Nanobody variants against the U-box domain of Arabidopsis thaliana putative U-box domain-containing protein 58

Target sequence: QPPSSFFCPITQEVMKDPHFAADGFTYEAESIRKWLSTGHQTSPMTNLRLSHLTLVPNRALRSAIEELV

Starting nanobody, numbered sequentially rather than by an antibody scheme: DVQLVESGGGLVQAGGSLRLSCAASGFTEGSSIDYWGRQAPGKGREWVSGIINRGGHTAYASSVKGRFTISRDNAKNTLYLQMNNLKPEDTALYYCAKNDFEFSGGTFHGADEYWGQGTQVTVSS

Modelled complex:
């Protein structure tokens, strides 16, 4: 029973490479990169414009997810 | 053909409560994020609260946290927003929306966005 915070909002599966976006939510890196590469400059969670497009690894969450394996 | 129809808006005095409903019709596949937004006269759109279909994770804007509760009845395909302790600054057109992500075979293929027409909430002082 993984915690709900371990699931990517886009894929709705447990993340392997969680990354923060500018909206303060964490996504699977491949999925959020693809969202942005198709021309979106908005949050997948809110549909509001992101202040920047930089993604930052969420290392604490990655460590927590890896303890489940 | 996907449609989102909001209901439950109205006029209420400050301190009061309303429950908004958003009935979804039509067929959608894949993962989705459902949310409520609002737009006050002369202001931009503001995100209020969201819920992820799987796992039930919810999030709230700081201005409504502790007063509003989002929920979803999957059997009825209906999204709810319980609004308590309403304030005049909550006056807005409230709309529901859905980001329907096309994710299959381990691959993200794109997303479709759906929007309701909105239901008016007016909070008098």
């Amino acid at each position: 029973q993984p915690p709900s915070s371990f699931f990517c909002p886009i894929t709705q599966e447990v993340m392997k490479d969680p990354h923060f976006a500018a909206d303060g939510f964490t996504y699977e890196a491949e999925s959020i990169r693809k969202w942005l590469s198709t021309g979106h400059q908005t949050s997948p969670m809110t549909n509001l414009r992101l202040s920047h497009l930089t993604l930052v690894p969420n290392r604490a969450l990655r460590s927590a997810i890896e303890e489940l394996v | 053909d996907v449609q989102l129809v909001e209901s439950g808006g109205g006029l209420v005095q400050a301190g009061g409560s309303l429950r908004l409903s958003c009935a979804a019709s039509g067929f959608t596949e894949g993962s989705s994020i459902d949310y409520w937004g609002r737009q006050a006269p002369g202001k931009g759109r503001e995100w209020v609260s969201g819920i992820i279909n799987r796992g039930g994770h919810t999030a709230y804007a700081s201005s409504v946290k502790g007063r509003f509760t989002i929920s979803r009845d999957n059997a009825k395909n209906t999204l709810y927003l319980q609004m308590n302790n309403l304030k005049p600054e909550d006056t807005a057109l409230y709309y529901c929306a859905k980001n329907d992500f096309e994710f299959s075979g381990g691959t993200f293929h794109g997303a479709d966005e759906y929007w309701g027409q909105g239901t008016q909430v007016t909070v008098s002082s």

All structures and outcomes here are computed predictions, and none has been checked by experiment.

1. The first mutant is H57->A/E113->A, with the starting nanobody as the reference. H57 in CDR2 grazes target S4, and E113 in CDR3 rests against target N47. The pair is predicted to be tolerated, leaving the reference unchanged. Each alanine only brushes the same partner, which suggests that neither original side chain contributes much.

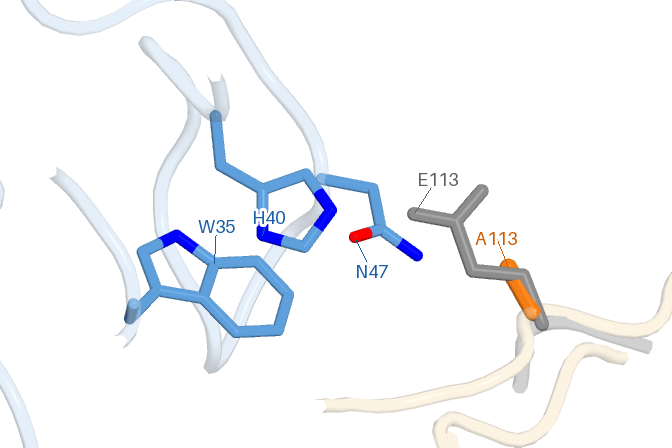
E113->A near target W35, H40 and N47, with the old side chain gray, the new one orange and target residues blue. Throughout, dashed lines are the polar contacts of just the one model drawn; the text goes by what most predictions agree on, which may be fewer bonds.

2. N99->G removes a CDR3 side chain that hydrogen bonds to target N47 and the backbone of target P44. This is predicted to be severely damaging. The nanobody can no longer be placed reliably, perhaps because glycine both leaves a gap and loosens the base of the loop.

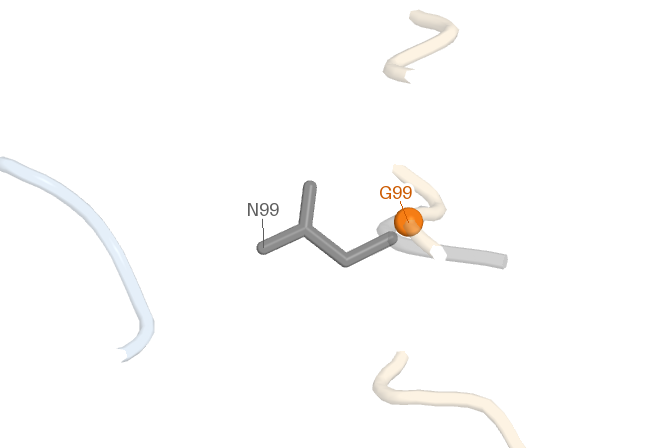
N99->G, with the reference superposed on the mutant's pose.

3. G55->I/E113->I replaces a CDR2 glycine that skims target S4 and the glutamate lying against target N47. Predicted to be advantageous, this mutant becomes the reference. I55 meets target F7, I113 keeps the N47 contact, and binder I52 now reaches target M45. Covering an aromatic ring with an aliphatic side chain is a plausible source of the gain, although the two substitutions are not separated.

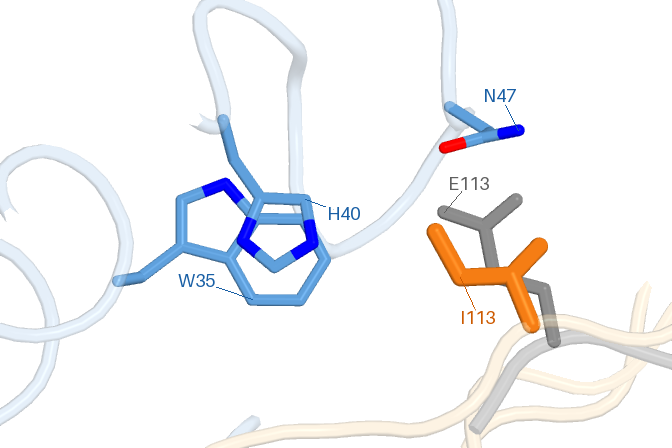
E113->I beside target W35, H40 and N47.

4. S31->T/N53->G alters two neighbors of target Q12: binder S31 in CDR1 leans on it, and N53 in CDR2 hydrogen bonds to it. The predicted effect is neutral, and the reference stands. T31 keeps its contact, G53 loses the bond, and binder R54 and F108 shed some packing while H57 gains target S5. The bond from N53 appears dispensable.

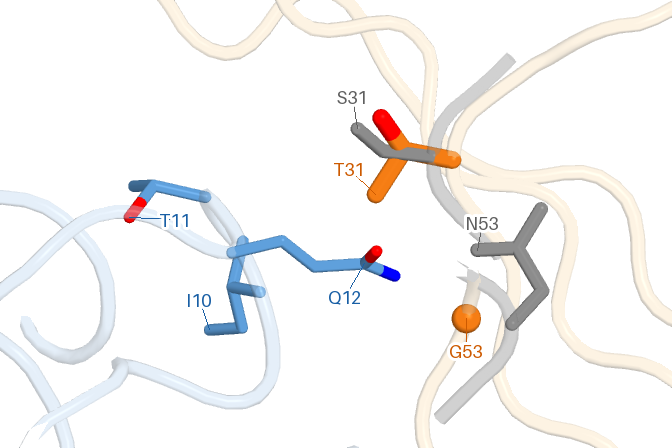
S31->T/N53->G with target I10, T11 and Q12.

5. In N99->F/I113->Q, the outgoing asparagine bonds to the backbone of target P44, and the isoleucine contacts target N47. The combination is predicted to be damaging. F99 trades the bond for contacts with target W35, P44 and N47, while Q113 hardly reaches N47 and binder W115 loses it. The ring may be too bulky here, though the glutamine could share the blame.

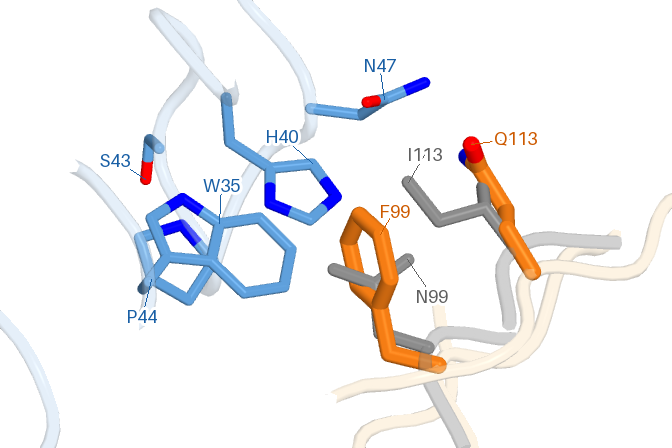
N99->F/I113->Q among target W35, H40, S43, P44 and N47.

6. N99->I changes only the asparagine bonded to the target P44 backbone. Isoleucine is predicted to be tolerated, without displacing the reference. It settles against target W35, while the contact between binder I113 and target N47 lapses. Nonpolar contact from a medium-sized side chain can apparently make up for the hydrogen bond.

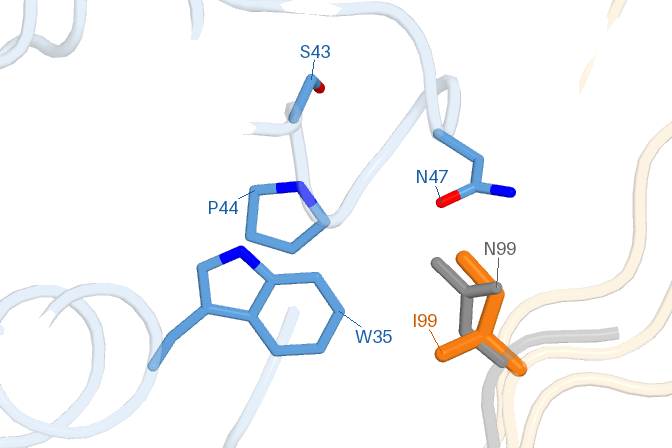
N99->I with target W35, S43, P44 and N47.

7. S32->D/F108->D introduces two carboxylates. S32 in CDR1 makes a backbone hydrogen bond to target Q12, and F108 in CDR3 nestles among target I10, S31, K34 and W35. The mutant is predicted to be damaging. D32 retains the backbone bond, but D108 merely grazes target T38, and binder G106 and H109 take up contacts with target K34. Losing the ring from a largely nonpolar patch is the likelier cause.

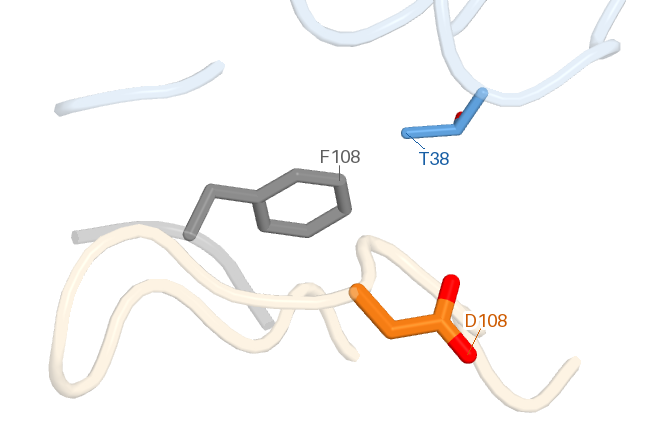
F108->D near target T38, with the reference superposed on the mutant's pose.

8. S31->T/A111->G changes the binder serine beside target Q12 and a CDR3 alanine touching target W35. Together they are predicted to be tolerated, and neither is kept. T31 adds a backbone bond to Q12, G111 has no lasting contact, and binder F103 gains target E30, S31 and K34. These additions may offset the missing methyl group and several lost CDR2 contacts.

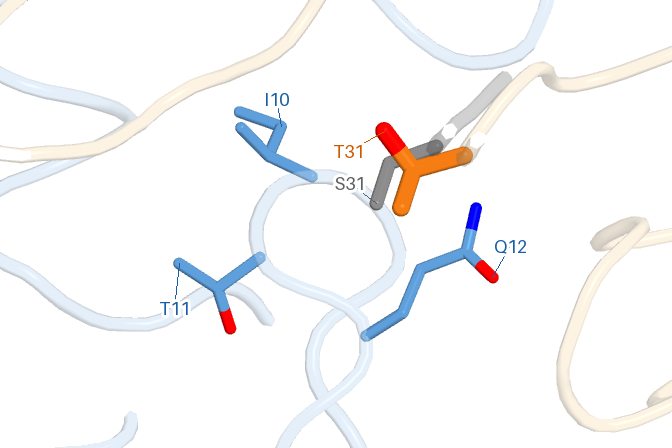
Binder S31->T beside target I10, T11 and Q12.

9. I113->S puts a small polar residue in place of the isoleucine against target N47. The prediction is essentially unchanged, so isoleucine stays. Serine makes only glancing contact with target W35, H40 and N47, while binder I33 gains target P44 and binder N99 gains W35. Bulk at 113 seems unnecessary in this background, which points toward I55 as the main contributor in mutant 3.

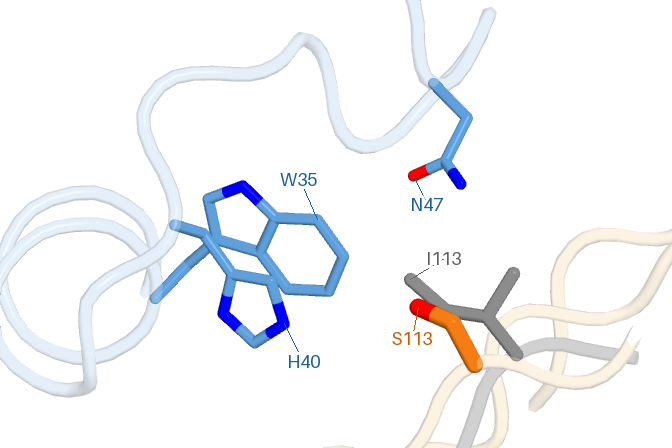
I113->S near target W35, H40 and N47.

10. H109->E replaces a CDR3 histidine that has no persistent contact with the target. The substitution is predicted to be advantageous and enters the reference. E109 only brushes target K34, so direct contact explains little. Attraction between the carboxylate and the lysine is a reasonable inference, since opposite charges need not form a salt bridge to interact.

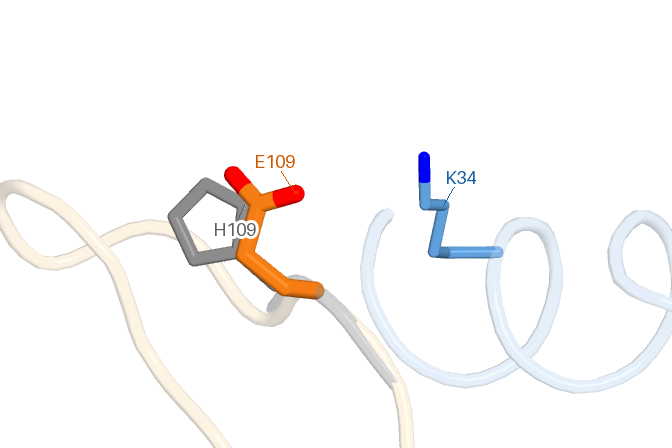
H109->E with target K34.

11. S31->T/N53->G is now made in the E109 background, where binder S31 still touches target Q12 and N53 still bonds to it. Again the pair is predicted to be tolerated and is not carried forward. G53 gives up its bond, but T31 bonds to the backbone of target I10, and binder R54 to that of Q12. This polar edge seems able to exchange one hydrogen bond for another.

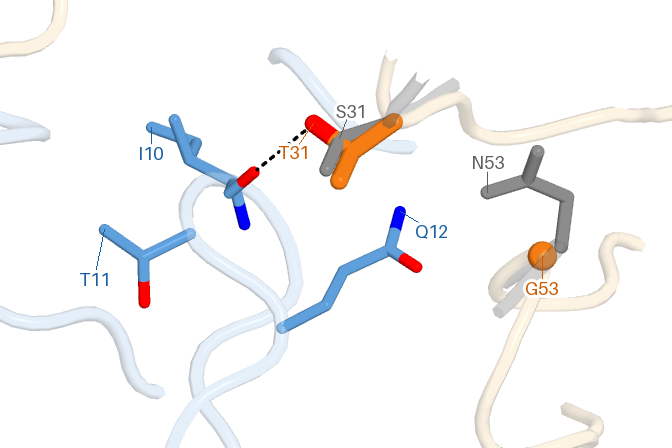
S31->T/N53->G alongside target I10, T11 and Q12.

12. N99->P replaces the asparagine that, in this reference, bonds to both target N47 and the target P44 backbone. Proline is predicted to be highly damaging, and no dependable binding mode emerges. Because isoleucine is tolerated, lost hydrogen bonding is unlikely to be the whole explanation. Proline and glycine probably both disturb the backbone conformation that positions CDR3.

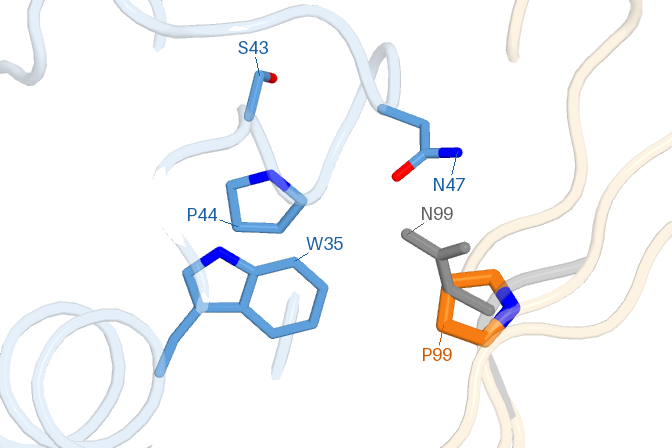
N99->P with target W35, S43, P44 and N47.

13. H57->T/D112->S changes a histidine that lies against target S4 and hydrogen bonds to it, plus a CDR3 aspartate with no stable target partner. This pair is predicted to be advantageous, and both join the reference. T57 scarcely reaches S4, S112 remains out of steady contact, and binder W47 loses target F25. The contacts do not explain the improvement.

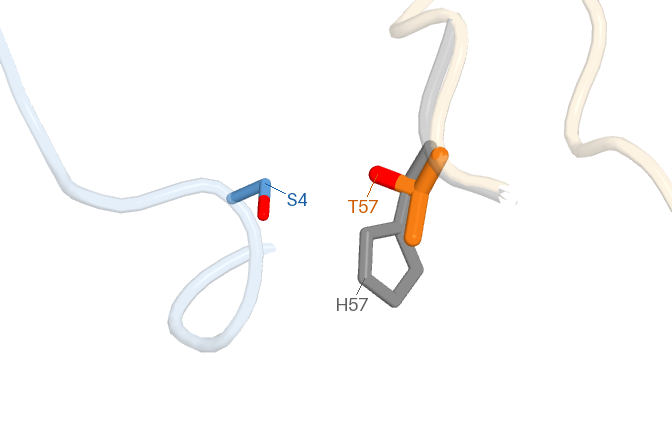
H57->T beside target S4.

14. Y35->T shortens a CDR1 side chain that lies across target T46 and N47 and hydrogen bonds to the latter. The smaller residue is predicted to be advantageous, giving a new reference. T35 only skims target M45 and N47, while binder R54 forms a salt bridge with target E13. Removing the ring may let the nanobody seat differently, repaying the local losses elsewhere.

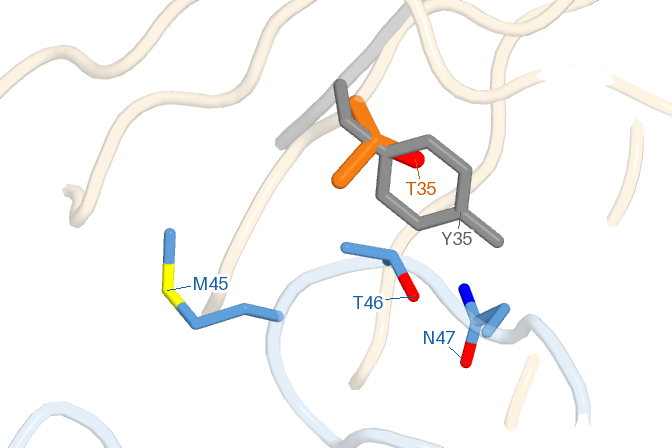
Y35->T near target M45, T46 and N47.

15. I55->M/E109->D exchanges the isoleucine against target F7 and the glutamate lightly touching target K34 and T38. Although chemically conservative, the pair is predicted to be severely damaging. M55 keeps F7 and adds target S4, but D109 has no steady contact, and binder S32 loses its backbone bond to target Q12. The shorter acid may fall short of the lysine, or methionine may shift the neighboring loops; the two effects cannot be separated.

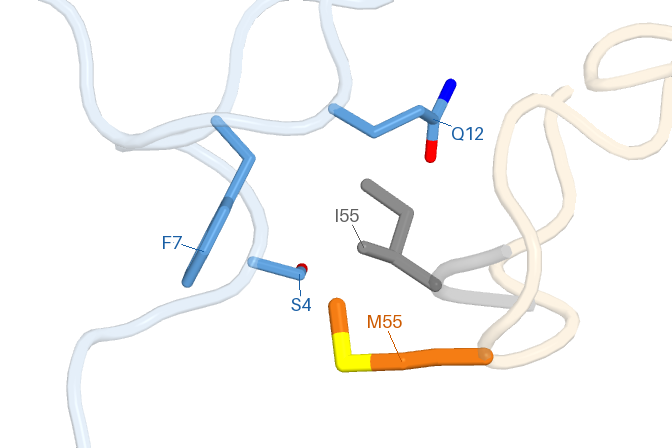
I55->M with target S4, F7 and Q12.

16. I52->F/F108->Y enlarges two side chains: I52 in CDR2 covers target P9, Q12 and M45, and F108 sits among target I10, S31, K34 and W35. The mutant is predicted to be tolerated, and the reference holds. Both replacements keep the same partners amid some reshuffling elsewhere, suggesting that these patches have room for a larger, mostly nonpolar group.

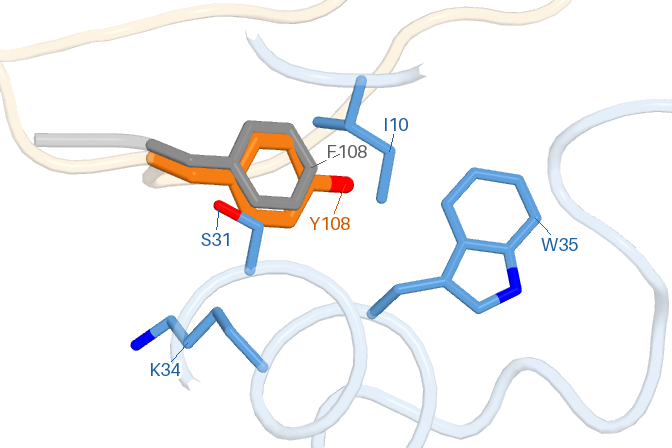
F108->Y among target I10, S31, K34 and W35.

17. I33->G/F103->Q replaces a CDR1 isoleucine resting on target P9 and M45 and a CDR3 phenylalanine against target T11. The predicted effect is strongly damaging, with no trustworthy placement of the nanobody. Stripping hydrophobic contact from two loops at once is a likely reason, but either substitution could dominate.

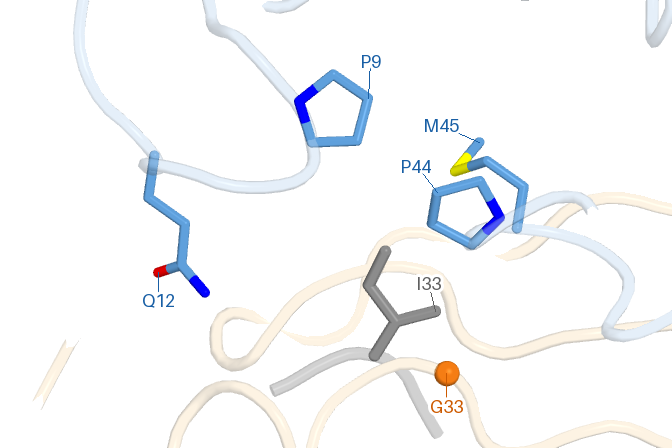
I33->G with target P9, Q12, P44 and M45.

18. I52->F/F108->L again varies the isoleucine over target P9, Q12 and M45 and the ring among target I10, S31, K34 and W35. This combination is predicted to be neutral and is not retained. Both sets of contacts survive, and L108 adds a backbone hydrogen bond to K34. Taken with the tyrosine and aspartate mutants, this suggests that hydrophobic bulk matters more than aromaticity at 108.

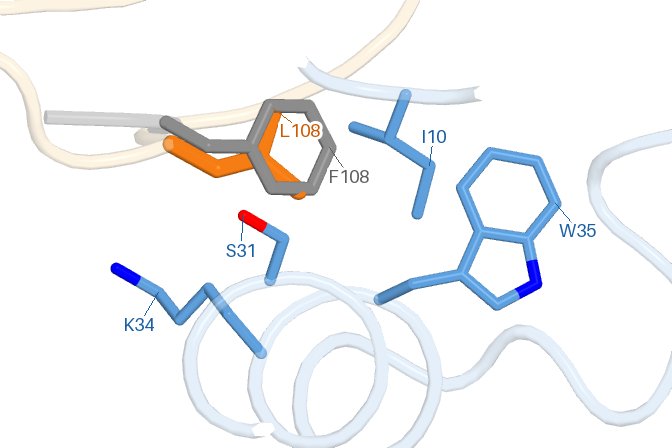
F108->L among target I10, S31, K34 and W35.

19. E109->S/I113->A removes the charge near target K34 and T38 and trims an isoleucine that now contacts target W35 and H40. The pair is predicted to be damaging. S109 still grazes K34, whereas A113 makes no sustained contact. Lost electrostatic attraction would fit mutant 10, but I113 has changed partners since serine was tolerated there, so its loss may also count.

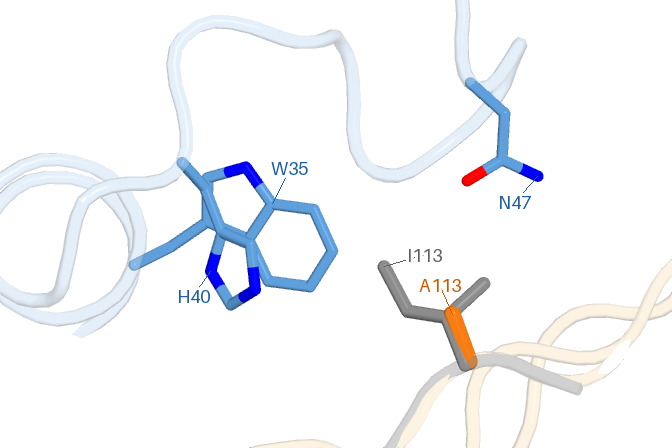
I113->A near target W35, H40 and N47.

The best design overall is mutant 14, which carries Y35->T/G55->I/H57->T/H109->E/D112->S/E113->I. It is predicted to be far better than the start, and its interface is modelled with confidence.

Final sequence: DVQLVESGGGLVQAGGSLRLSCAASGFTEGSSIDTWGRQAPGKGREWVSGIINRIGTTAYASSVKGRFTISRDNAKNTLYLQMNNLKPEDTALYYCAKNDFEFSGGTFEGASIYWGQGTQVTVSS

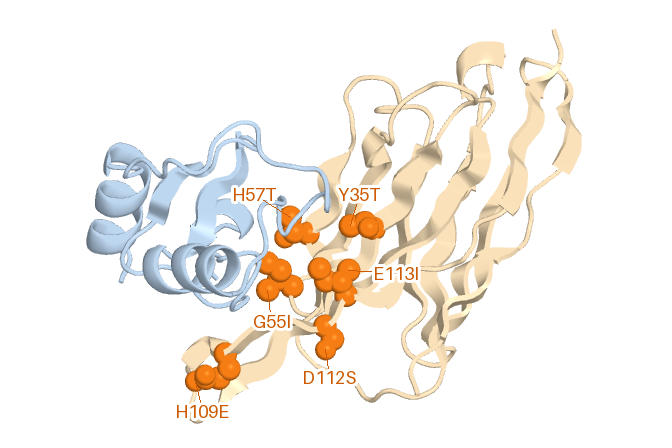
The final complex, with the target pale blue, the nanobody pale orange and side chains that differ from the start as orange spheres.

The predictions favor a binder that covers this target's exposed nonpolar residues. Binder I33 and I52 lie over target P9 and M45, binder I55 meets target F7, and binder F101 and F108 engage target I10 and W35, with F103 against target T11. Hydrophobic character seems to matter more than identity at 52, which accepts phenylalanine, and at 108, which accepts tyrosine or leucine. Position 99 is best served by a medium-sized side chain, either hydrogen-bonding asparagine or nonpolar isoleucine.

Around that core, the favored design has threonine rather than tyrosine at 35, glutamate at 109 near target K34, binder R54 paired with target E13, and backbone hydrogen bonds to target Q12. The clearest things to avoid are glycine and proline at 99. On the less direct evidence of double mutants, the predictions also disfavor phenylalanine at 99, aspartate at 108, removing the hydrophobic side chains at 33 and 103 together, methionine at 55 combined with aspartate at 109, and trimming 109 and 113 at once.